# A nanobody on the helical surface of a Mor domain protein

The surface covered by this nanobody was mostly helical, with a hydrophobic patch of leucine and isoleucine bordered by glutamates, a glutamine and a tyrosine. It belonged to a Mor transcription activator domain-containing protein from Candidatus Lambdaproteobacteria. All structures and effects on binding described here were computed, not measured.

Target sequence: MLEELIEILGHEATLKLVQRFGGTALYIPQNPQANHPLTLTIGEQGAALLSSYFGGENLYLPLGRKWARELQRERIHELRSSAVPLTEIAKSVGCTTRWVRMVLKDYSPNPINQPQPPL

Starting nanobody: EVQLQASGGGLVQPGGSLRLSCAASGIISNIIVMSWYRQAPGKQREVVATITSGGRTKYQDSVEGRFTISRDMAKNTVYLQMNSLKPEDTAVYFCNAYLDFGYDKNYWGQGTQVTVSS

Predicted complex (target, then binder):
Amino acid sequence: MLEELIEILGHEATLKLVQRFGGTALYIPQNPQANHPLTLTIGEQGAALLSSYFGGENLYLPLGRKWARELQRERIHELRSSAVPLTEIAKSVGCTTRWVRMVLKDYSPNPINQPQPPL
Amino acid sequence: EVQLQASGGGLVQPGGSLRLSCAASGIISNIIVMSWYRQAPGKQREVVATITSGGRTKYQDSVEGRFTISRDMAKNTVYLQMNSLKPEDTAVYFCNAYLDFGYDKNYWGQGTQVTVSS
């Protein structure tokens, strides 16, 4: 389920969904309105994409805090690889700067895993 | 920043075929879904077909079986093959690129007119 959402919405929007609606069955309207909680969470285009794949269905977000934390860890490393300041990373993923430092301390950057400059 | 160049629209008789193209350029590594939308006069813009970076496709019910979305990874181009066209397919067609992250998470190409008429 989360892998499918990441393929359709990407990491950032999927993290927002899990943070807002995780552990619940979320009904996906066919045509979400601008003020619908789904649209407010992932934006109009994200909601439209989700509706094209899952419209009219109940989408179970089965992963609780463990899966949200794993996605958050991945996002923290990605933003750090783009040289985003730690305080901005913490704001973006909704955690403390202390937590960001703890996640990055456990990560040993590998040059293969970092974006390479264009030739 | 992503630029999308759409082409291939035109006038065709009922039962005919057209192939739309949408070439993506710029910083395209963050694109996760490319889509075709259409907007008929007096109607809201609607999604017609989507394709993910992994090749998963989805179609609006009214076009499934008649339209095929595909992509050429080497050219960073997405196609919409439209067969068995009907007058109700008449619309301006837009391509869209949806990105994993960034301030602006989606980009639109300019519309291309498709007219199905005798």

Numbering is sequential along each chain, with no antibody scheme. Target residues are always labelled as such; all others belong to the nanobody, whose binding loops are CDR1, CDR2 and CDR3. Each variant was made from the running best, initially the starting design.

## The acidic edge and the hydrophobic patch

One would expect S35D+R56P to bind more weakly than the running best. In CDR2, R56 had formed salt bridges with target E4 and E7 and a backbone hydrogen bond to target Y53, while S35 in CDR1 grazed target L49. The variant could not be placed reliably, but proline lacks both a charge and a backbone NH, making it a plausible culprit.

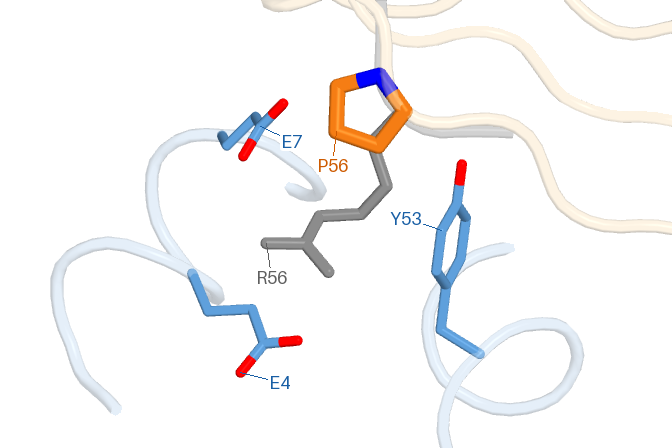
R56P overlaid on the earlier pose, with the old side chain gray, the new one orange, and target E4, E7 and Y53 blue. These views use one predicted model apiece and draw its polar contacts as dashes; the text counts only contacts that most of the models share.

Next to the running best, I32S+N96D was predicted to bind worse. I32 in CDR1 had rested against target L9, and N96 in CDR3 brushed target Q45. The new contacts were uncertain, although a small polar serine would probably cover leucine poorly.

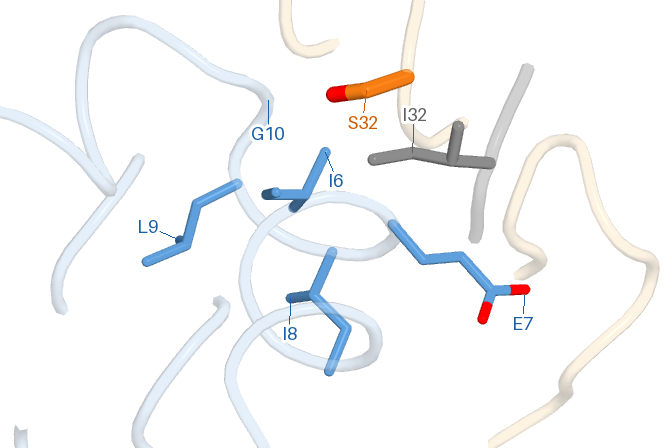
I32S beside target I6, E7, I8, L9 and G10.

G55Y+R56N+N106Y may have made the nanobody a less potent binder, according to the prediction. G55 had lain near target E7, and N106 against target Q45. No dependable arrangement emerged; losing the charge of R56 or accommodating two bulky rings could each have been costly.

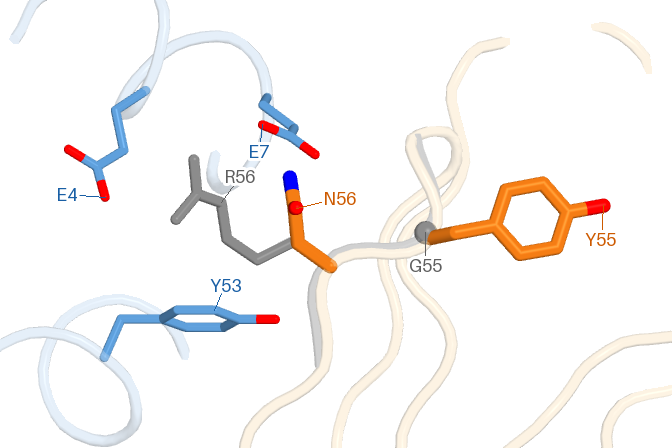
R56N and G55Y overlaid on the earlier pose, near target E4, E7 and Y53.

The likely effect of N96V+Y98L+D100K was weaker modelled binding. In CDR3, Y98 had lain across target L9, Q45, G46 and L49, while D100 hydrogen-bonded to the backbone and side chain of target H11. The new geometry was unresolved, but leucine offers less surface than tyrosine, and lysine cannot accept hydrogen bonds as aspartate does.

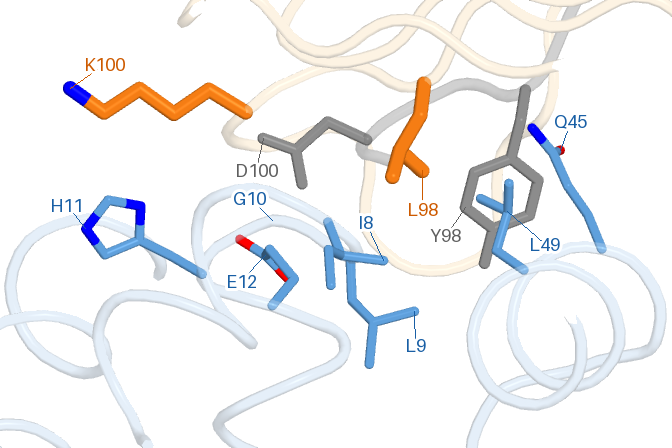
Y98L and D100K among target L9, H11, Q45 and L49.

V33L+T57I+N96S would be expected to loosen binding relative to the running best. V33 in CDR1 had nestled against target I8 and L49, whereas T57 and N96 made only glancing contact. Leucine may have been too long for that space, though there was no trustworthy structure to confirm it.

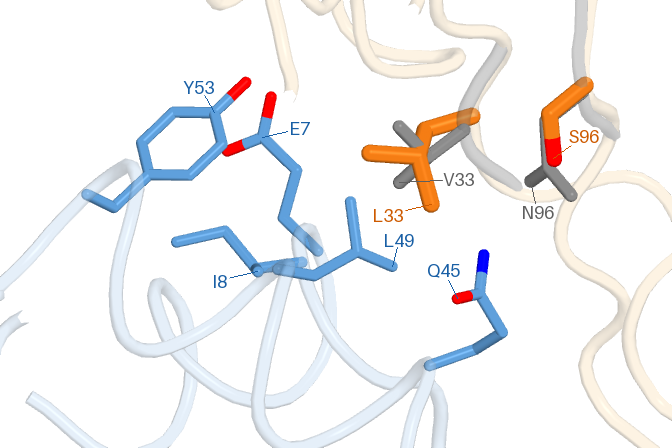
V33L and N96S overlaid on the earlier pose, near target I8, Q45 and L49.

## CDR3 and the neighbouring loops

Compared with the running best, G54D+Y98R bound worse in the prediction. G54 in CDR2 had sat near target E7, which might repel an aspartate, and arginine replaced the broadly contacting Y98 ring. The variant had no settled placement, and the two effects could not be separated.

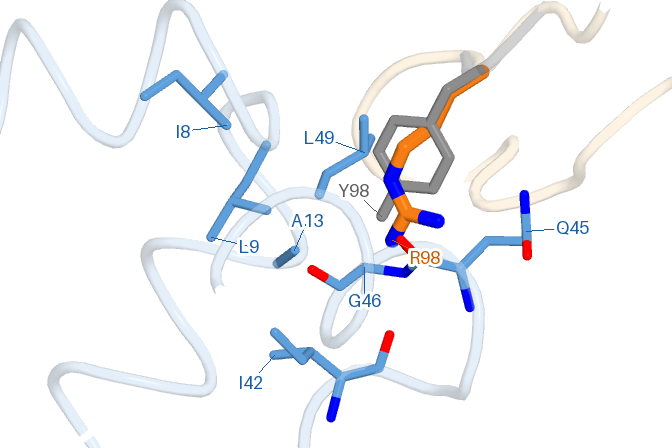
Y98R overlaid on the earlier pose, near target L9, Q45, G46 and L49.

Y98R+F101Y+Y103F was predicted to render the nanobody a more potent binder, and it became the running best. R98 gave up the tyrosine's contacts with target G46 and L49 but hydrogen-bonded to target Q45 and the target L9 backbone. F103 settled against target K16 and I42, where Y103 had made no lasting contact. Y101 only skimmed target E12, whereas F101 had leaned on target R75.

Elsewhere, framework V47 gained contact with target A48 and S52, N96 hydrogen-bonded to target Q45, and D100 lost contact with target G10. The new bonds and packing plausibly outweighed the losses. Because Y98R had also appeared in a losing variant, its companions evidently mattered.

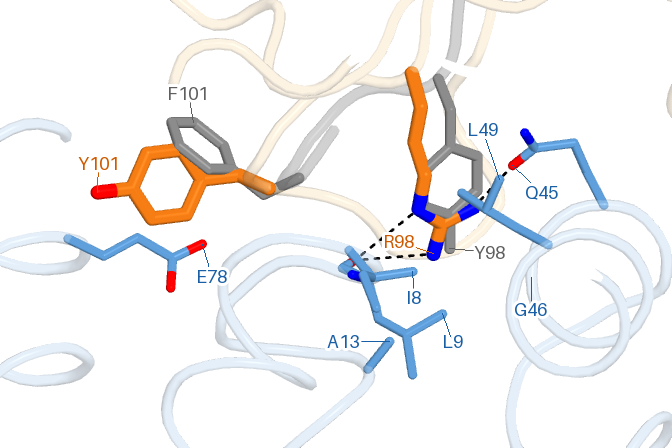
Y98R and F101Y with target L9, Q45, L49 and E78.

The likely effect of I32L+R56Y was much weaker computed binding. I32 had touched target L9, and R56 had paired with target E4. The variant's position was unclear, but tyrosine cannot form that salt bridge, and leucine's different branching may have spoiled the fit.

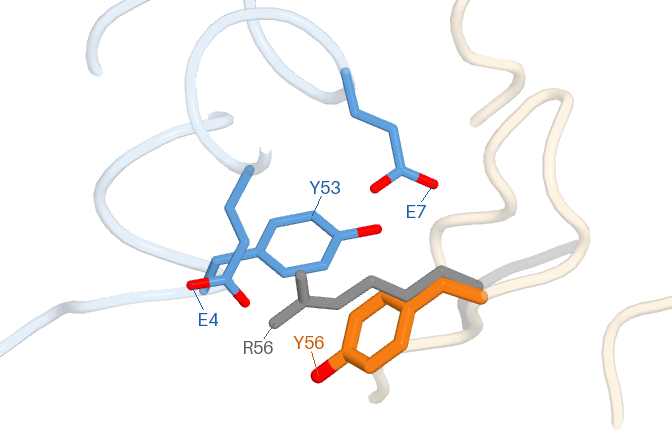
R56Y overlaid on the earlier pose, beside target E4, E7 and Y53.

One would expect T50I+R98S to bind far more weakly than the running best. T50 in CDR2 had touched target L49 and hydrogen-bonded to target Y53. Although no reliable complex emerged, isoleucine lacks the hydroxyl for that bond, and serine was probably too short to link target L9 and Q45 as R98 had.

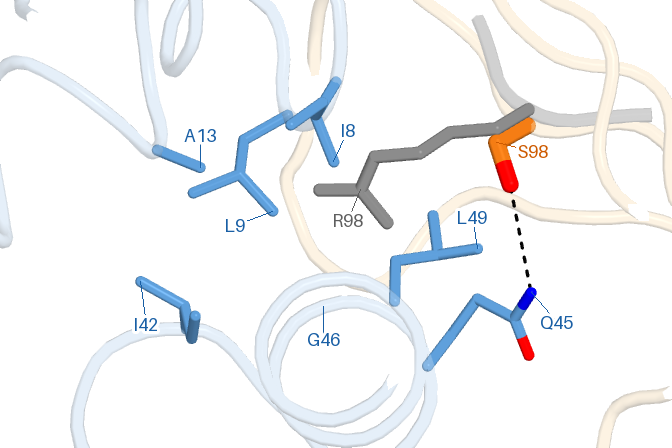
R98S among target L9, I42, Q45 and L49.

Next to the running best, G54P+R98S+Y101E was modelled as binding worse. G54 and Y101 had contributed little direct contact, so the hydrogen bonds of R98 were the most obvious loss. With the new contacts unknown, loop strain from proline or repulsion between E101 and target E12 also remained possible.

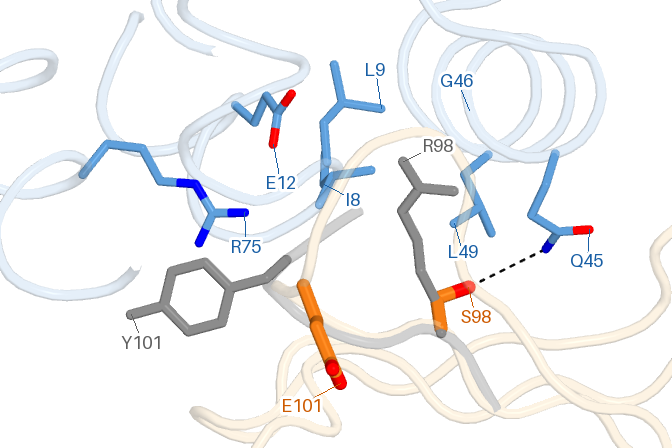
R98S and Y101E with target L9, E12, Q45 and R75.

F103Y+D104L+N106D may have left the nanobody far less potent at binding, as computed. F103 had lain against target K16 and I42, D104 had grazed target residues 42 to 44, and N106 had met target Q45. The variant could not be positioned with confidence; burying a new hydroxyl or charge might have been unfavorable.

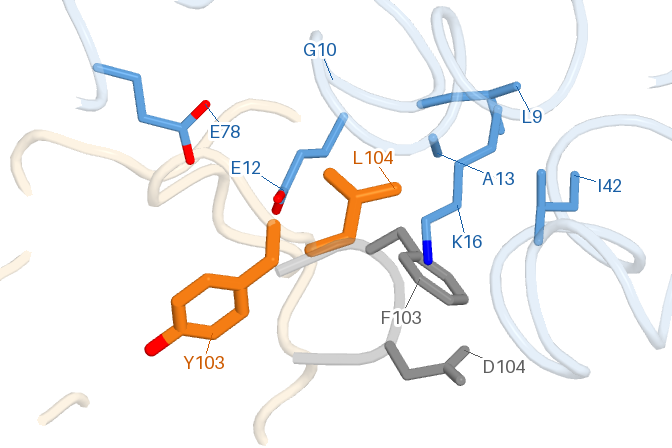
F103Y and D104L overlaid on the earlier pose, near target E12, K16 and I42.

The predicted effect of K58F+R98L was much weaker binding. K58 in CDR2 had stretched along target S52 and Y53, where a rigid ring might fit badly. Leucine could not reproduce the side-chain hydrogen bonds of R98, though neither explanation could be checked against a dependable structure.

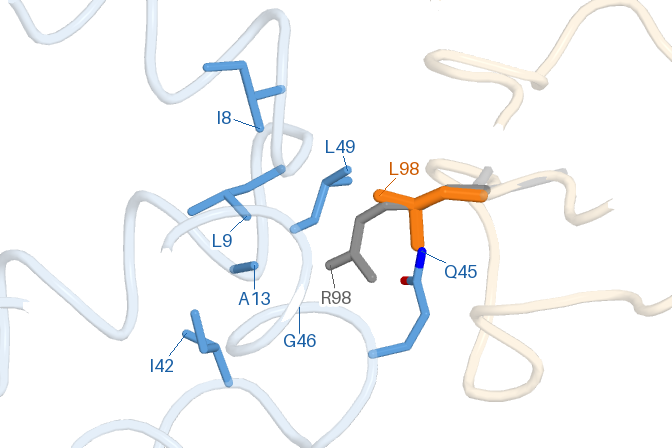
R98L overlaid on the earlier pose, near target L9, Q45 and L49.

## Around target H11 and across the patch

One would expect S53R+D100E to bind more tightly than the running best, and both mutations were carried forward. E100 lay against target H11 with a backbone-to-backbone hydrogen bond, replacing the bonds made by D100. Y101 gained contact with target R75, and D104 met target G43 and bonded to the target G46 backbone, while T50 left target L49. A resettling of CDR3 may have helped. Position 53 in CDR2 made no persistent contact before or after, so contacts did not explain its role.

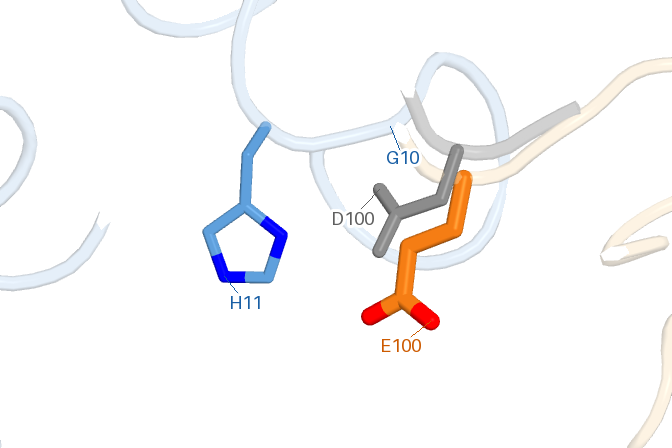
D100E beside target G10 and H11.

Against this running best, R98Q+G102E was predicted to bind far worse. R98 had still linked target L9 and Q45, and the G102 backbone had hydrogen-bonded to target E12. The new arrangement was uncertain, but glutamine is shorter than arginine, and E102 would probably have brought one acid close to another.

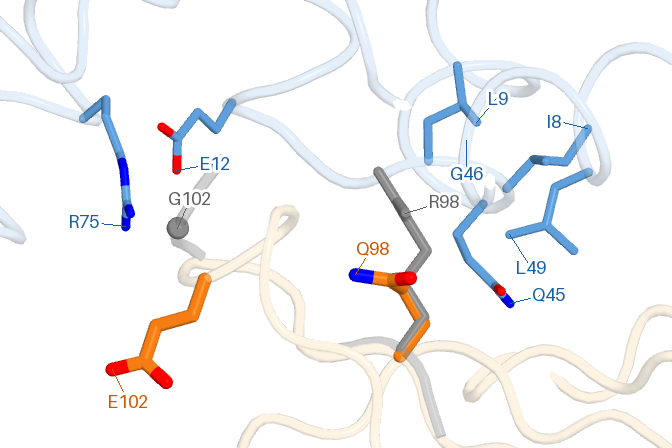
R98Q and G102E with target L9, E12, Q45 and R75.

V33Y+R56I+R98L was computed to render the nanobody a much less potent binder. It altered the contact of V33 with target I8 and L49, and removed the side chains behind the R56 salt bridges and the R98 hydrogen bonds. No convincing placement was found, and any of these changes could have been responsible.

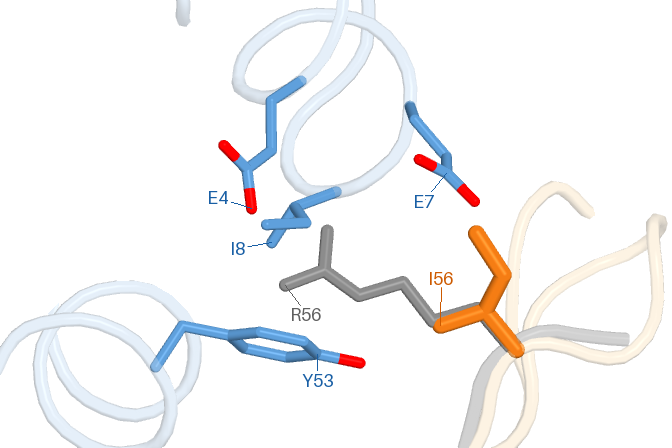
R56I overlaid on the earlier pose, near target E4, E7, I8 and Y53.

The likely effect of N30S+E100D+D104G was stronger predicted binding, and it became the running best. The restored D100 again hydrogen-bonded to target H11 and touched target G10. It also gained a salt bridge and a backbone hydrogen bond with target R75, despite lying near the like charge of target E12. G104 gave up the aspartate's contacts with target G43 and G46, and position 30 in CDR1 stayed out of steady contact.

Meanwhile, Y101 traded target R75 for a hydrogen bond to target E88, and F103 shifted from target T41 and I42 to target E12. Glycine may have freed the loop to rearrange. Since opposite swaps at position 100 each accompanied a gain, neither acid was shown to be superior.

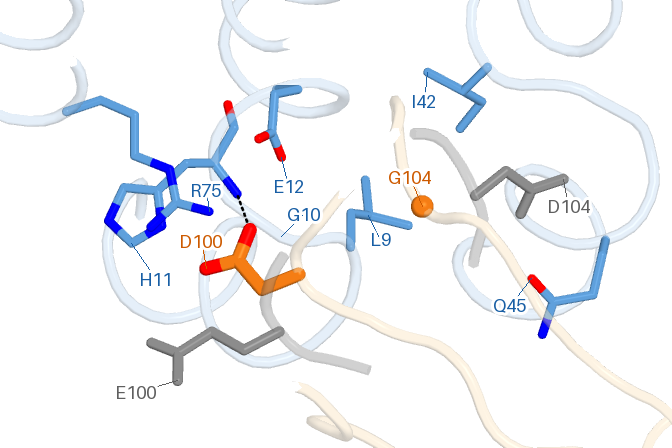
E100D and D104G with target G10, H11, E12, Q45 and R75.

## The whole interface

That variant was the overall best, carrying N30S+S53R+Y98R+F101Y+Y103F+D104G. It was predicted to bind far better than the start, with moderate confidence in the modelled interface.

Final nanobody: EVQLQASGGGLVQPGGSLRLSCAASGIISSIIVMSWYRQAPGKQREVVATITRGGRTKYQDSVEGRFTISRDMAKNTVYLQMNSLKPEDTAVYFCNARLDYGFGKNYWGQGTQVTVSS

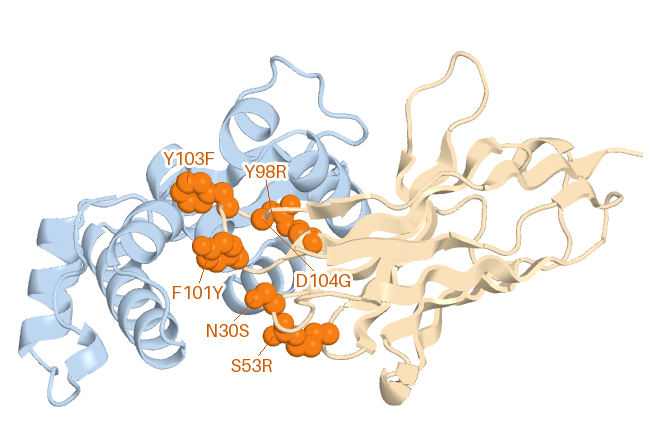
The final complex, with the target pale blue, the binder pale orange, and side chains that differ from the start as orange spheres.

The predictions favored branched hydrophobic residues, I32 and V33, over target I8, L9 and L49. Beside them, the best design kept the hydroxyls of T50 and T52 for target Y53 and E7, a positive R56 for target E4, and a long K58 along target S52 and Y53. In CDR3, they favored a long hydrogen-bond donor, R98, which joined N96 and framework Y37 around target Q45. They also favored an acid at 100 beside target H11, aromatics at 101 and 103, and glycines at 102 and 104.

They disfavored variants that reshaped I32 or V33, removed the charge of R56, shortened R98, or added acids at 54, 101 or 102 near target glutamates. Every variant combined mutations, so each of these preferences remains an inference from groups of changes.